Substitutions in a minibinder modelled against the transcriptional regulator MntR

Target, bacterial MntR: MVSSESLEMYLETILLLEKSHGHAHGVEIARELGVSKASVTKAMKKLQTRGFIYKESYGTITLTERGMELSSSIYKKHELIKRYLMHSLNLEESEAEENACRMEHIVTDSFIKAAKTYLESQDILFR

Starting design, a 90-residue minibinder: GMVELYRAFYDEKNPARRRAYARKTARALRRRALAIELMSGNPEHRERASRLLQRLGRIYYRYERDGSALDELKDVMLAFLDFYREIDSQ

The site was mostly helical, with target L15, L16 and Y75 forming a hydrophobic patch amid charged residues such as K19, E32, E79 and E97. The starting binder laid its second helix across this surface, placing L34 on the patch and R27, R31 and E37 in salt bridges around it. All structures and outcomes here are model predictions, and none has been checked by experiment.

Round 1. L34F/L53K scored far below the starting design. Binder L34 had nestled among target L15, L16, K19 and Y75, and binder L53 had lain against target K19. The variant could not be placed reliably. A phenyl ring may have crowded the patch, or the new lysine may have repelled K19, but the two effects were not separated.

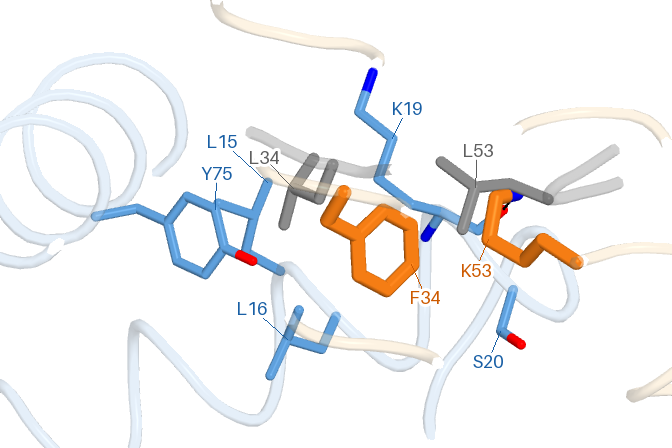
L34F/L53K near target L15, L16, K19, S20 and Y75, with old side chains in gray, new ones in orange and target residues in blue. Dashes in these pictures mark polar contacts in a single prediction; some don't hold up in repeat predictions, and the text doesn't count them.

Round 2. With E64K, predicted affinity fell. E64, on the binder's third helix, had formed a salt bridge with target R31, which the lysine only grazed. Reversing the charge probably turned an attraction into a mild repulsion, and a new bridge from the binder's own R31 to target E12 did not compensate.

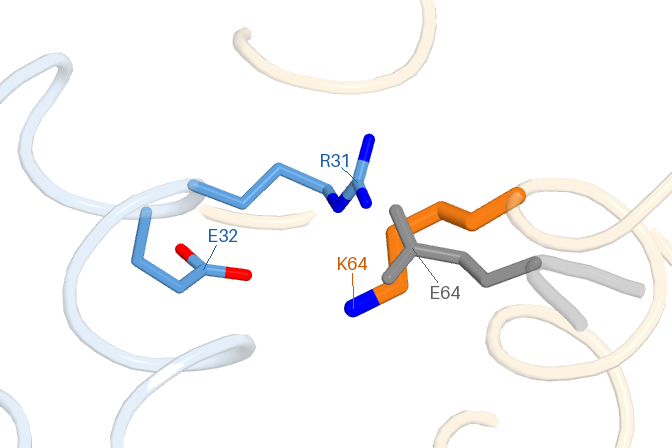
E64K beside target R31 and E32.

Round 3. L53S underperformed the starting design in silico. The leucine had rested on target K19, whereas the short serine scarcely reached K19 or S20. Binder E37 also lost its packing and salt bridge with K19, suggesting that L53 had helped hold the lysine in place.

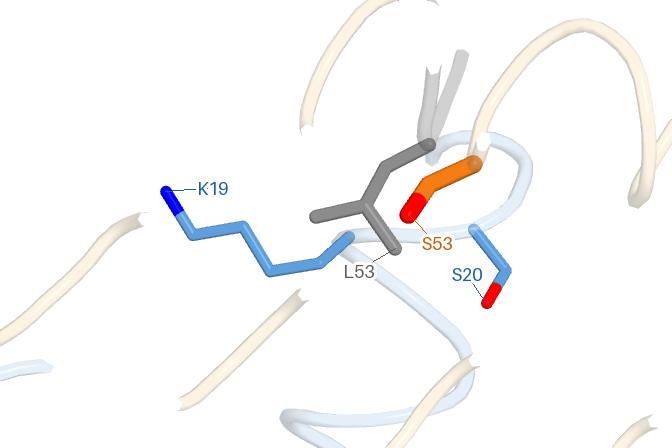
L53S with target K19 and S20.

Round 4. R30K/L34F/M39N was far inferior by the score, and its binding mode was unresolved. Binder R30 had contacted target L16 and hydrogen-bonded to S20, while binder M39 had spanned target K76, E79, L80 and F126. Both replacements had less reach, and L34F again put a ring on the hydrophobic patch. Any of the three could have contributed.

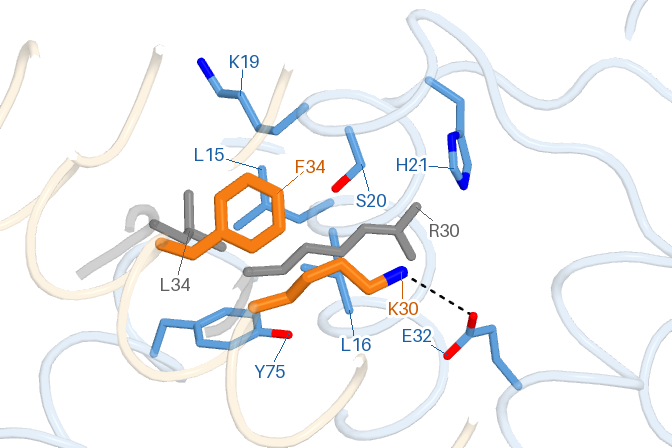
L34F and R30K among target L15, L16, K19, S20, E32 and Y75.

Round 5. Predicted affinity dropped steeply with E37R/E64D/I87V, leaving no dependable model of the complex. Binder E37 had paired with target K19, so an arginine there plausibly set two positive charges together. E64D shortened the binder's acid facing target R31, and binder I87 had bonded to target R127 through its backbone. The charge reversal was the likeliest cause, although it was not tested alone.

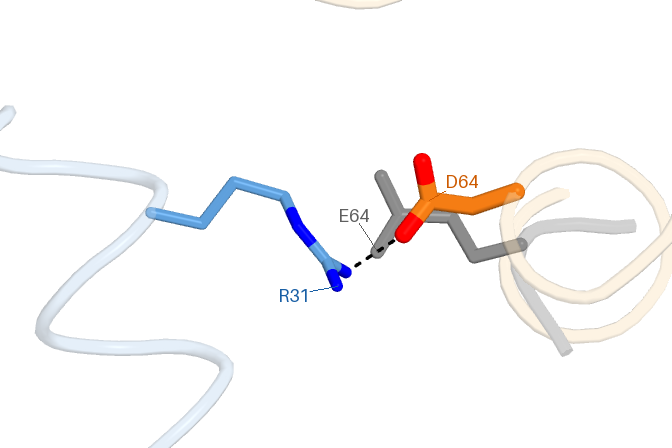
E64D next to target R31.

Round 6. L34S/A35R scored far below the starting design. Serine removed most of the nonpolar surface that binder L34 had offered to target L15, L16 and Y75, while arginine replaced a small alanine lying against target E79. With the variant's position uncertain, it was unclear whether the arginine could pair with that acid.

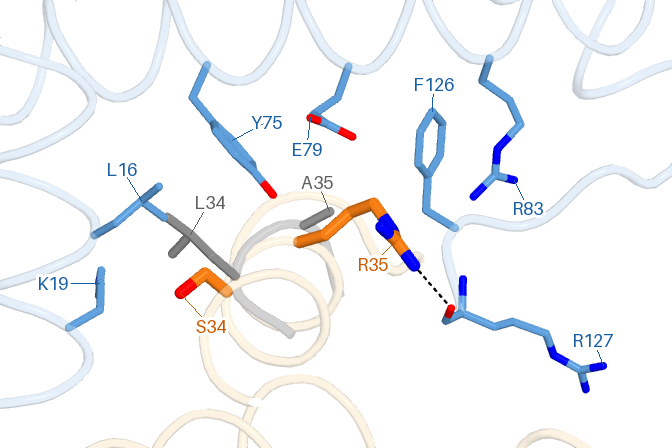
A35R and L34S with target L16, K19, Y75, E79 and R83.

Round 7. E37Y/M39E/E64M underperformed by a wide margin in silico and had no well-defined placement. It removed the binder acids that had paired with target K19 and R31, and introduced one at binder position 39, beside target E79. Two lost salt bridges and a possible repulsion may have acted together.

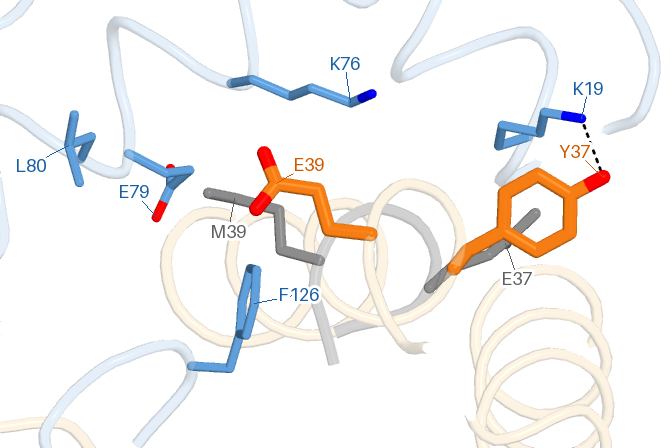
M39E and E37Y near target K19, K76, E79, L80 and F126.

Round 8. With Q54R/Y61R, predicted affinity rose, and the variant became the running best. On the binder's third helix, Y61 had made no lasting target contact, but R61 lay against target H21 and formed a salt bridge with E28. The backbone of binder G57 also bonded to H21. Binder position 54 only brushed target K19 and S20 before and after, so the contacts pointed to Y61R, though neither substitution was isolated.

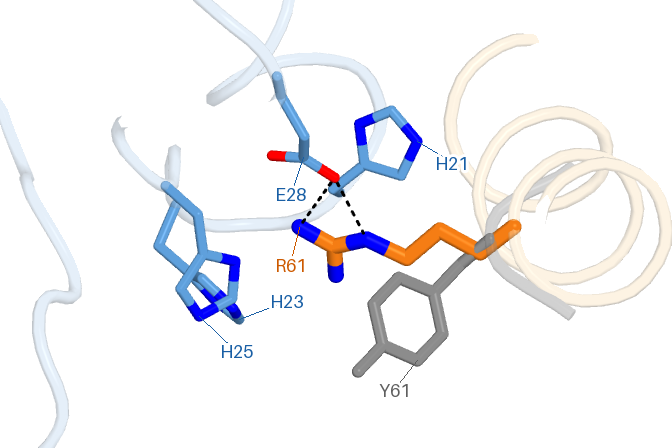
Y61R with target H21, H23, H25 and E28.

Round 9. M2Q scored level with the running best and was not kept. Neither side chain at this position on the binder's first helix engaged the target, consistent with the unchanged outcome.

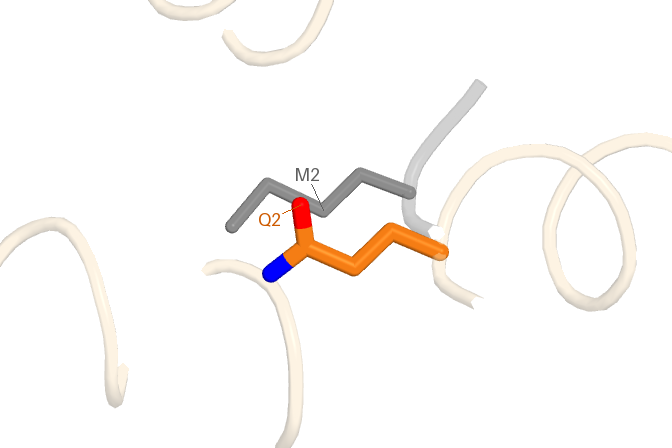
M2Q, with no target residue close enough to be drawn.

Round 10. A26G/A35R/R65A outperformed the running best in silico and replaced it. Binder A35 had touched target E79 and F126. The arginine formed a salt bridge with E79 and a hydrogen bond to the backbone of target R127, at the price of approaching the positive target R83. Binder positions 26 and 65 made no sustained target contact, making A35R the probable, but unproven, source of the gain. Its presence here also cast suspicion on L34S in round 6.

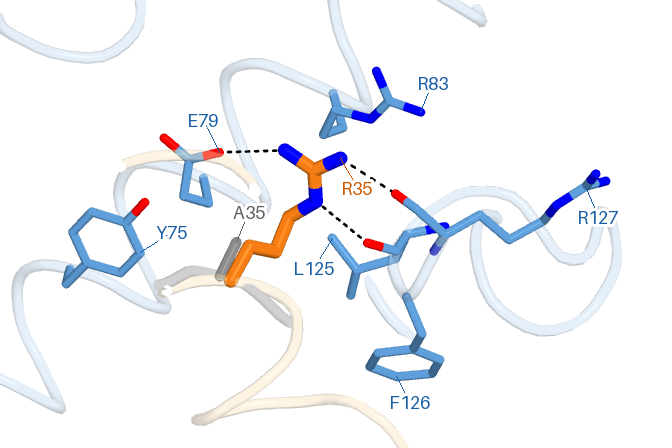
A35R among target Y75, E79, R83, F126 and R127.

Round 11. R54K/E64M was inferior to the running best by the score. Binder K54 remained as marginal to target K19 and S20 as the arginine had been, but binder M64 gave up the salt bridge with target R31. Binder R61 also lost a hydrogen bond to the target H21 backbone. As in round 2, losing the acid at position 64 offered a reasonable explanation.

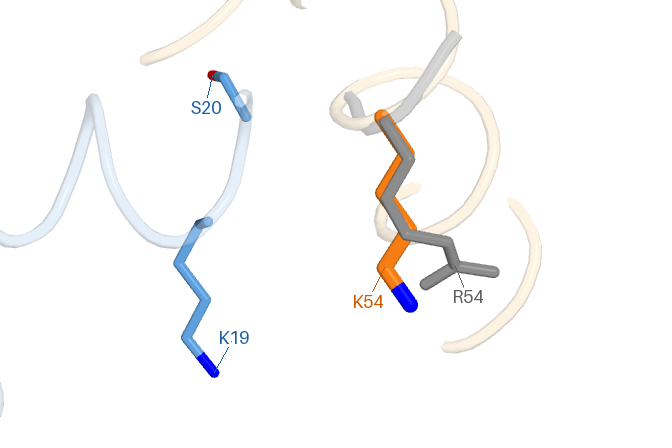
R54K near target K19 and S20.

Round 12. Predicted affinity fell sharply with R27L/R31Q/L34Y, and the variant could not be docked with confidence. Binder R27 had paired with target E32, and binder R31 with target E12 and E79. Neutral replacements could not keep those salt bridges, and tyrosine added bulk and a hydroxyl at the hydrophobic patch. The individual costs were unknown.

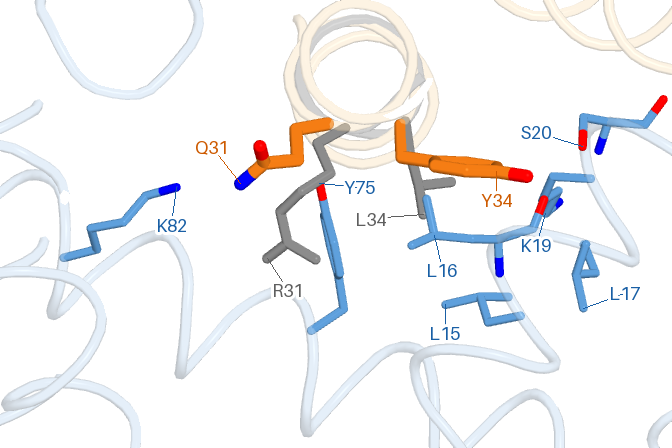
R31Q and L34Y, laid onto the earlier design's pose, with target L15, L16, K19, Y75 and K82.

Round 13. R32Y scored below the running best. Binder R32 had only skimmed target R127, and the tyrosine made no persistent contact. Binder R61 lost hydrogen bonds to the backbone of target H21 and H23, but the local contacts did not explain the decline.

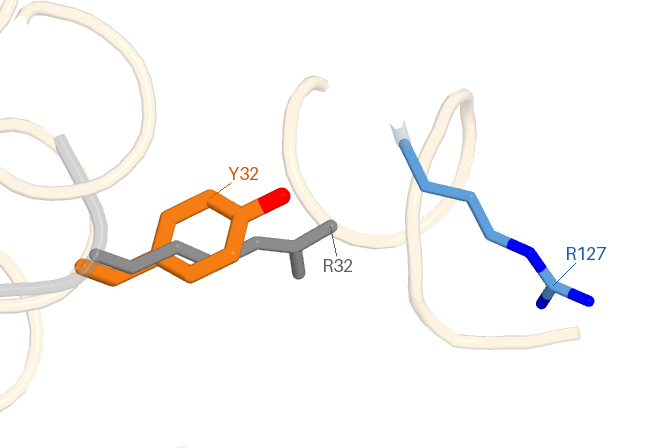
R32Y beside target R127.

Round 14. R31E/E64D underperformed the running best heavily in silico. Binder R31 had bridged target E12 and E79, lain against L16 and made a backbone hydrogen bond with Y75. The glutamate retained only a glancing contact with Y75, and binder R35 lost its bridge to target E79. Because binder D64 still paired with target R31, the damage probably came from placing a negative charge among the target's acids.

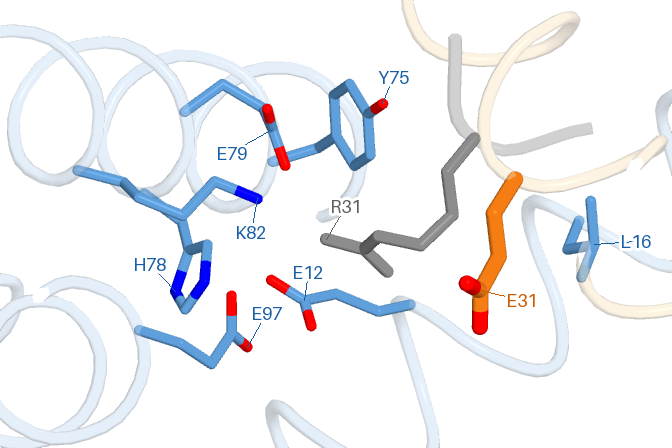
R31E among target E12, L16, Y75, E79 and E97.

Round 15. M39Q raised predicted affinity and became the running best. At the end of the binder's second helix, methionine had lain against target K76 and F126, whereas glutamine lay against K76 and E79. Its neutral amide may have suited these charged neighbours better. The binder's arginines also rearranged: R27 gained bonds to target E12 and T13, R30 bonded to target S20, and R31 let go of target E79. The benefit may therefore have been partly indirect.

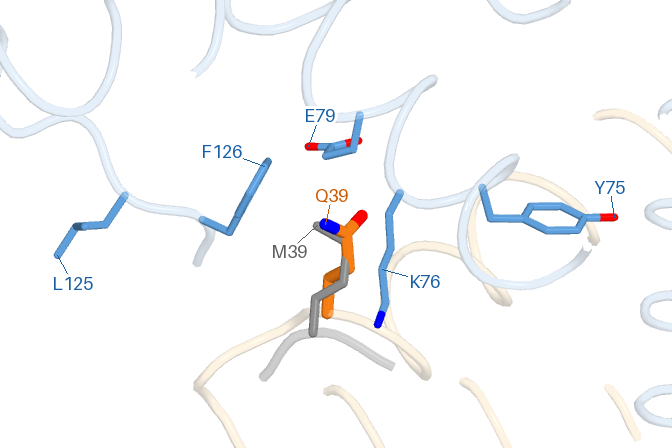
M39Q with target Y75, K76, E79 and F126.

Round 16. R27Y/R32Y/R35Y was far inferior to the running best by the score. The binder's three arginines had formed salt bridges with target acids: R27 with E12 and E32, R32 with E93, and R35 with E79 and E97. Binder Y27 instead rested on target L16, while Y32 and Y35 shifted toward target R83 and F126 and bonded to nearby backbone. Aromatic packing apparently could not replace the charge pairing.

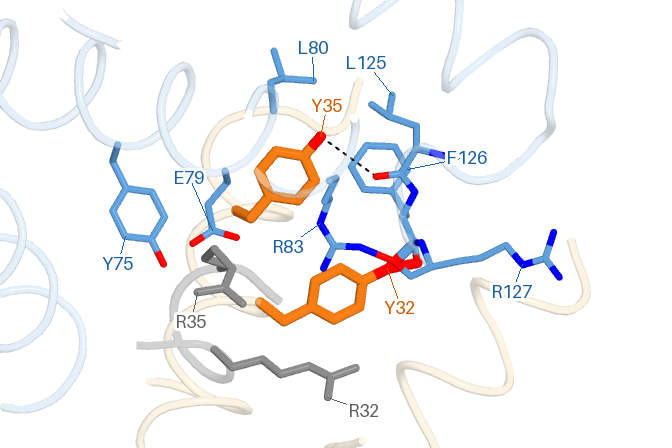
R35Y and R32Y near target E79, L80, R83, L125, F126 and R127.

Round 17. R27K/L34Y scored far below the running best and yielded no trustworthy complex. Lysine kept the charge at binder position 27, though it may not have reproduced the arginine's bonds to target E12, T13 and E32. Tyrosine again enlarged the binder side chain facing target L15, L16 and Y75, making poor fit there a plausible cause.

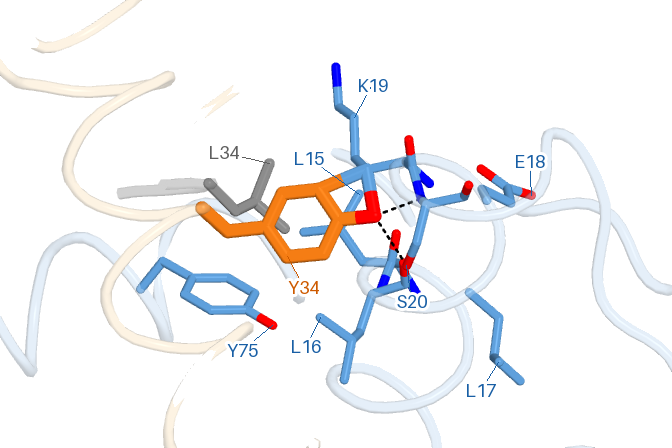
L34Y with target L15, L16, K19 and Y75.

Round 18. With L34E/R46A, predicted affinity fell far below that of the running best, and the binder's placement was uncertain. Binder R46 had made no regular target contact. The likelier cost was a carboxylate at binder position 34, where it would have to shed water against target L15, L16 and Y75.

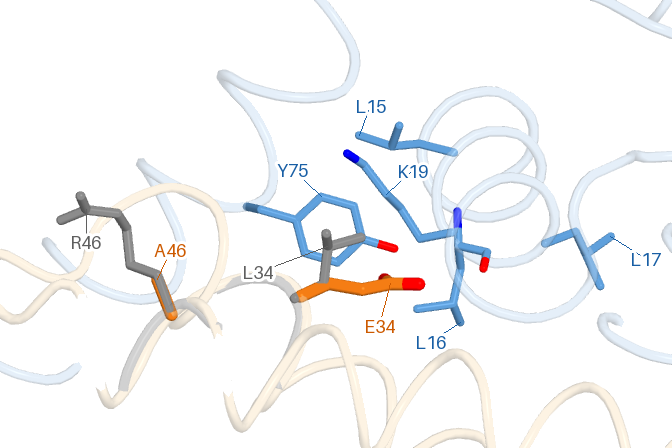
L34E/R46A, laid onto the earlier design's pose, with target L15, L16, K19 and Y75.

The best design overall came from round 15 and carried A26G/A35R/M39Q/Q54R/Y61R/R65A. It scored far above the starting design, and its interface was predicted with confidence.

Final design: GMVELYRAFYDEKNPARRRAYARKTGRALRRRALRIELQSGNPEHRERASRLLRRLGRIYRRYEADGSALDELKDVMLAFLDFYREIDSQ

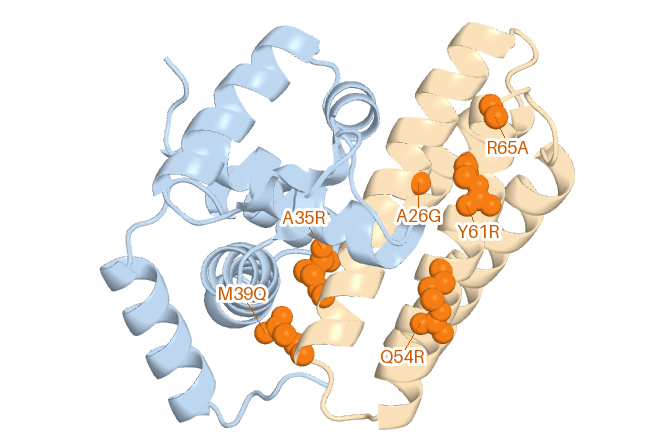
The final complex, with the target in pale blue, the binder in pale orange and side chains that differ from the start as orange spheres.

Against MntR, the predictions favored a helix with a compact hydrophobic centre and charge-matched surroundings. Binder L34 occupied the patch at target L15, L16 and Y75, supported by binder L38 on target S72 and Y75. Every variant with an aromatic, small polar or acidic residue at position 34 scored far lower, although each carried other substitutions too. Around this centre, the models favored binder arginines: R27 toward target E12 and E32, R30 toward S20 and E32, R31 toward E12 and E104, R32 toward E93, and R35 toward E79 and E97.

Target K19 appeared best served by an acid at binder position 37 and a leucine at 53, and glutamine was preferred to methionine at binder position 39. Binder E64 and R61 were associated with better predictions, though neither was among the final model's main contacts. The predictions argued against resizing or charging the central leucine, shrinking L53, exchanging the second helix's interface arginines for tyrosines or acids, and placing positive charge opposite target K19 or R31.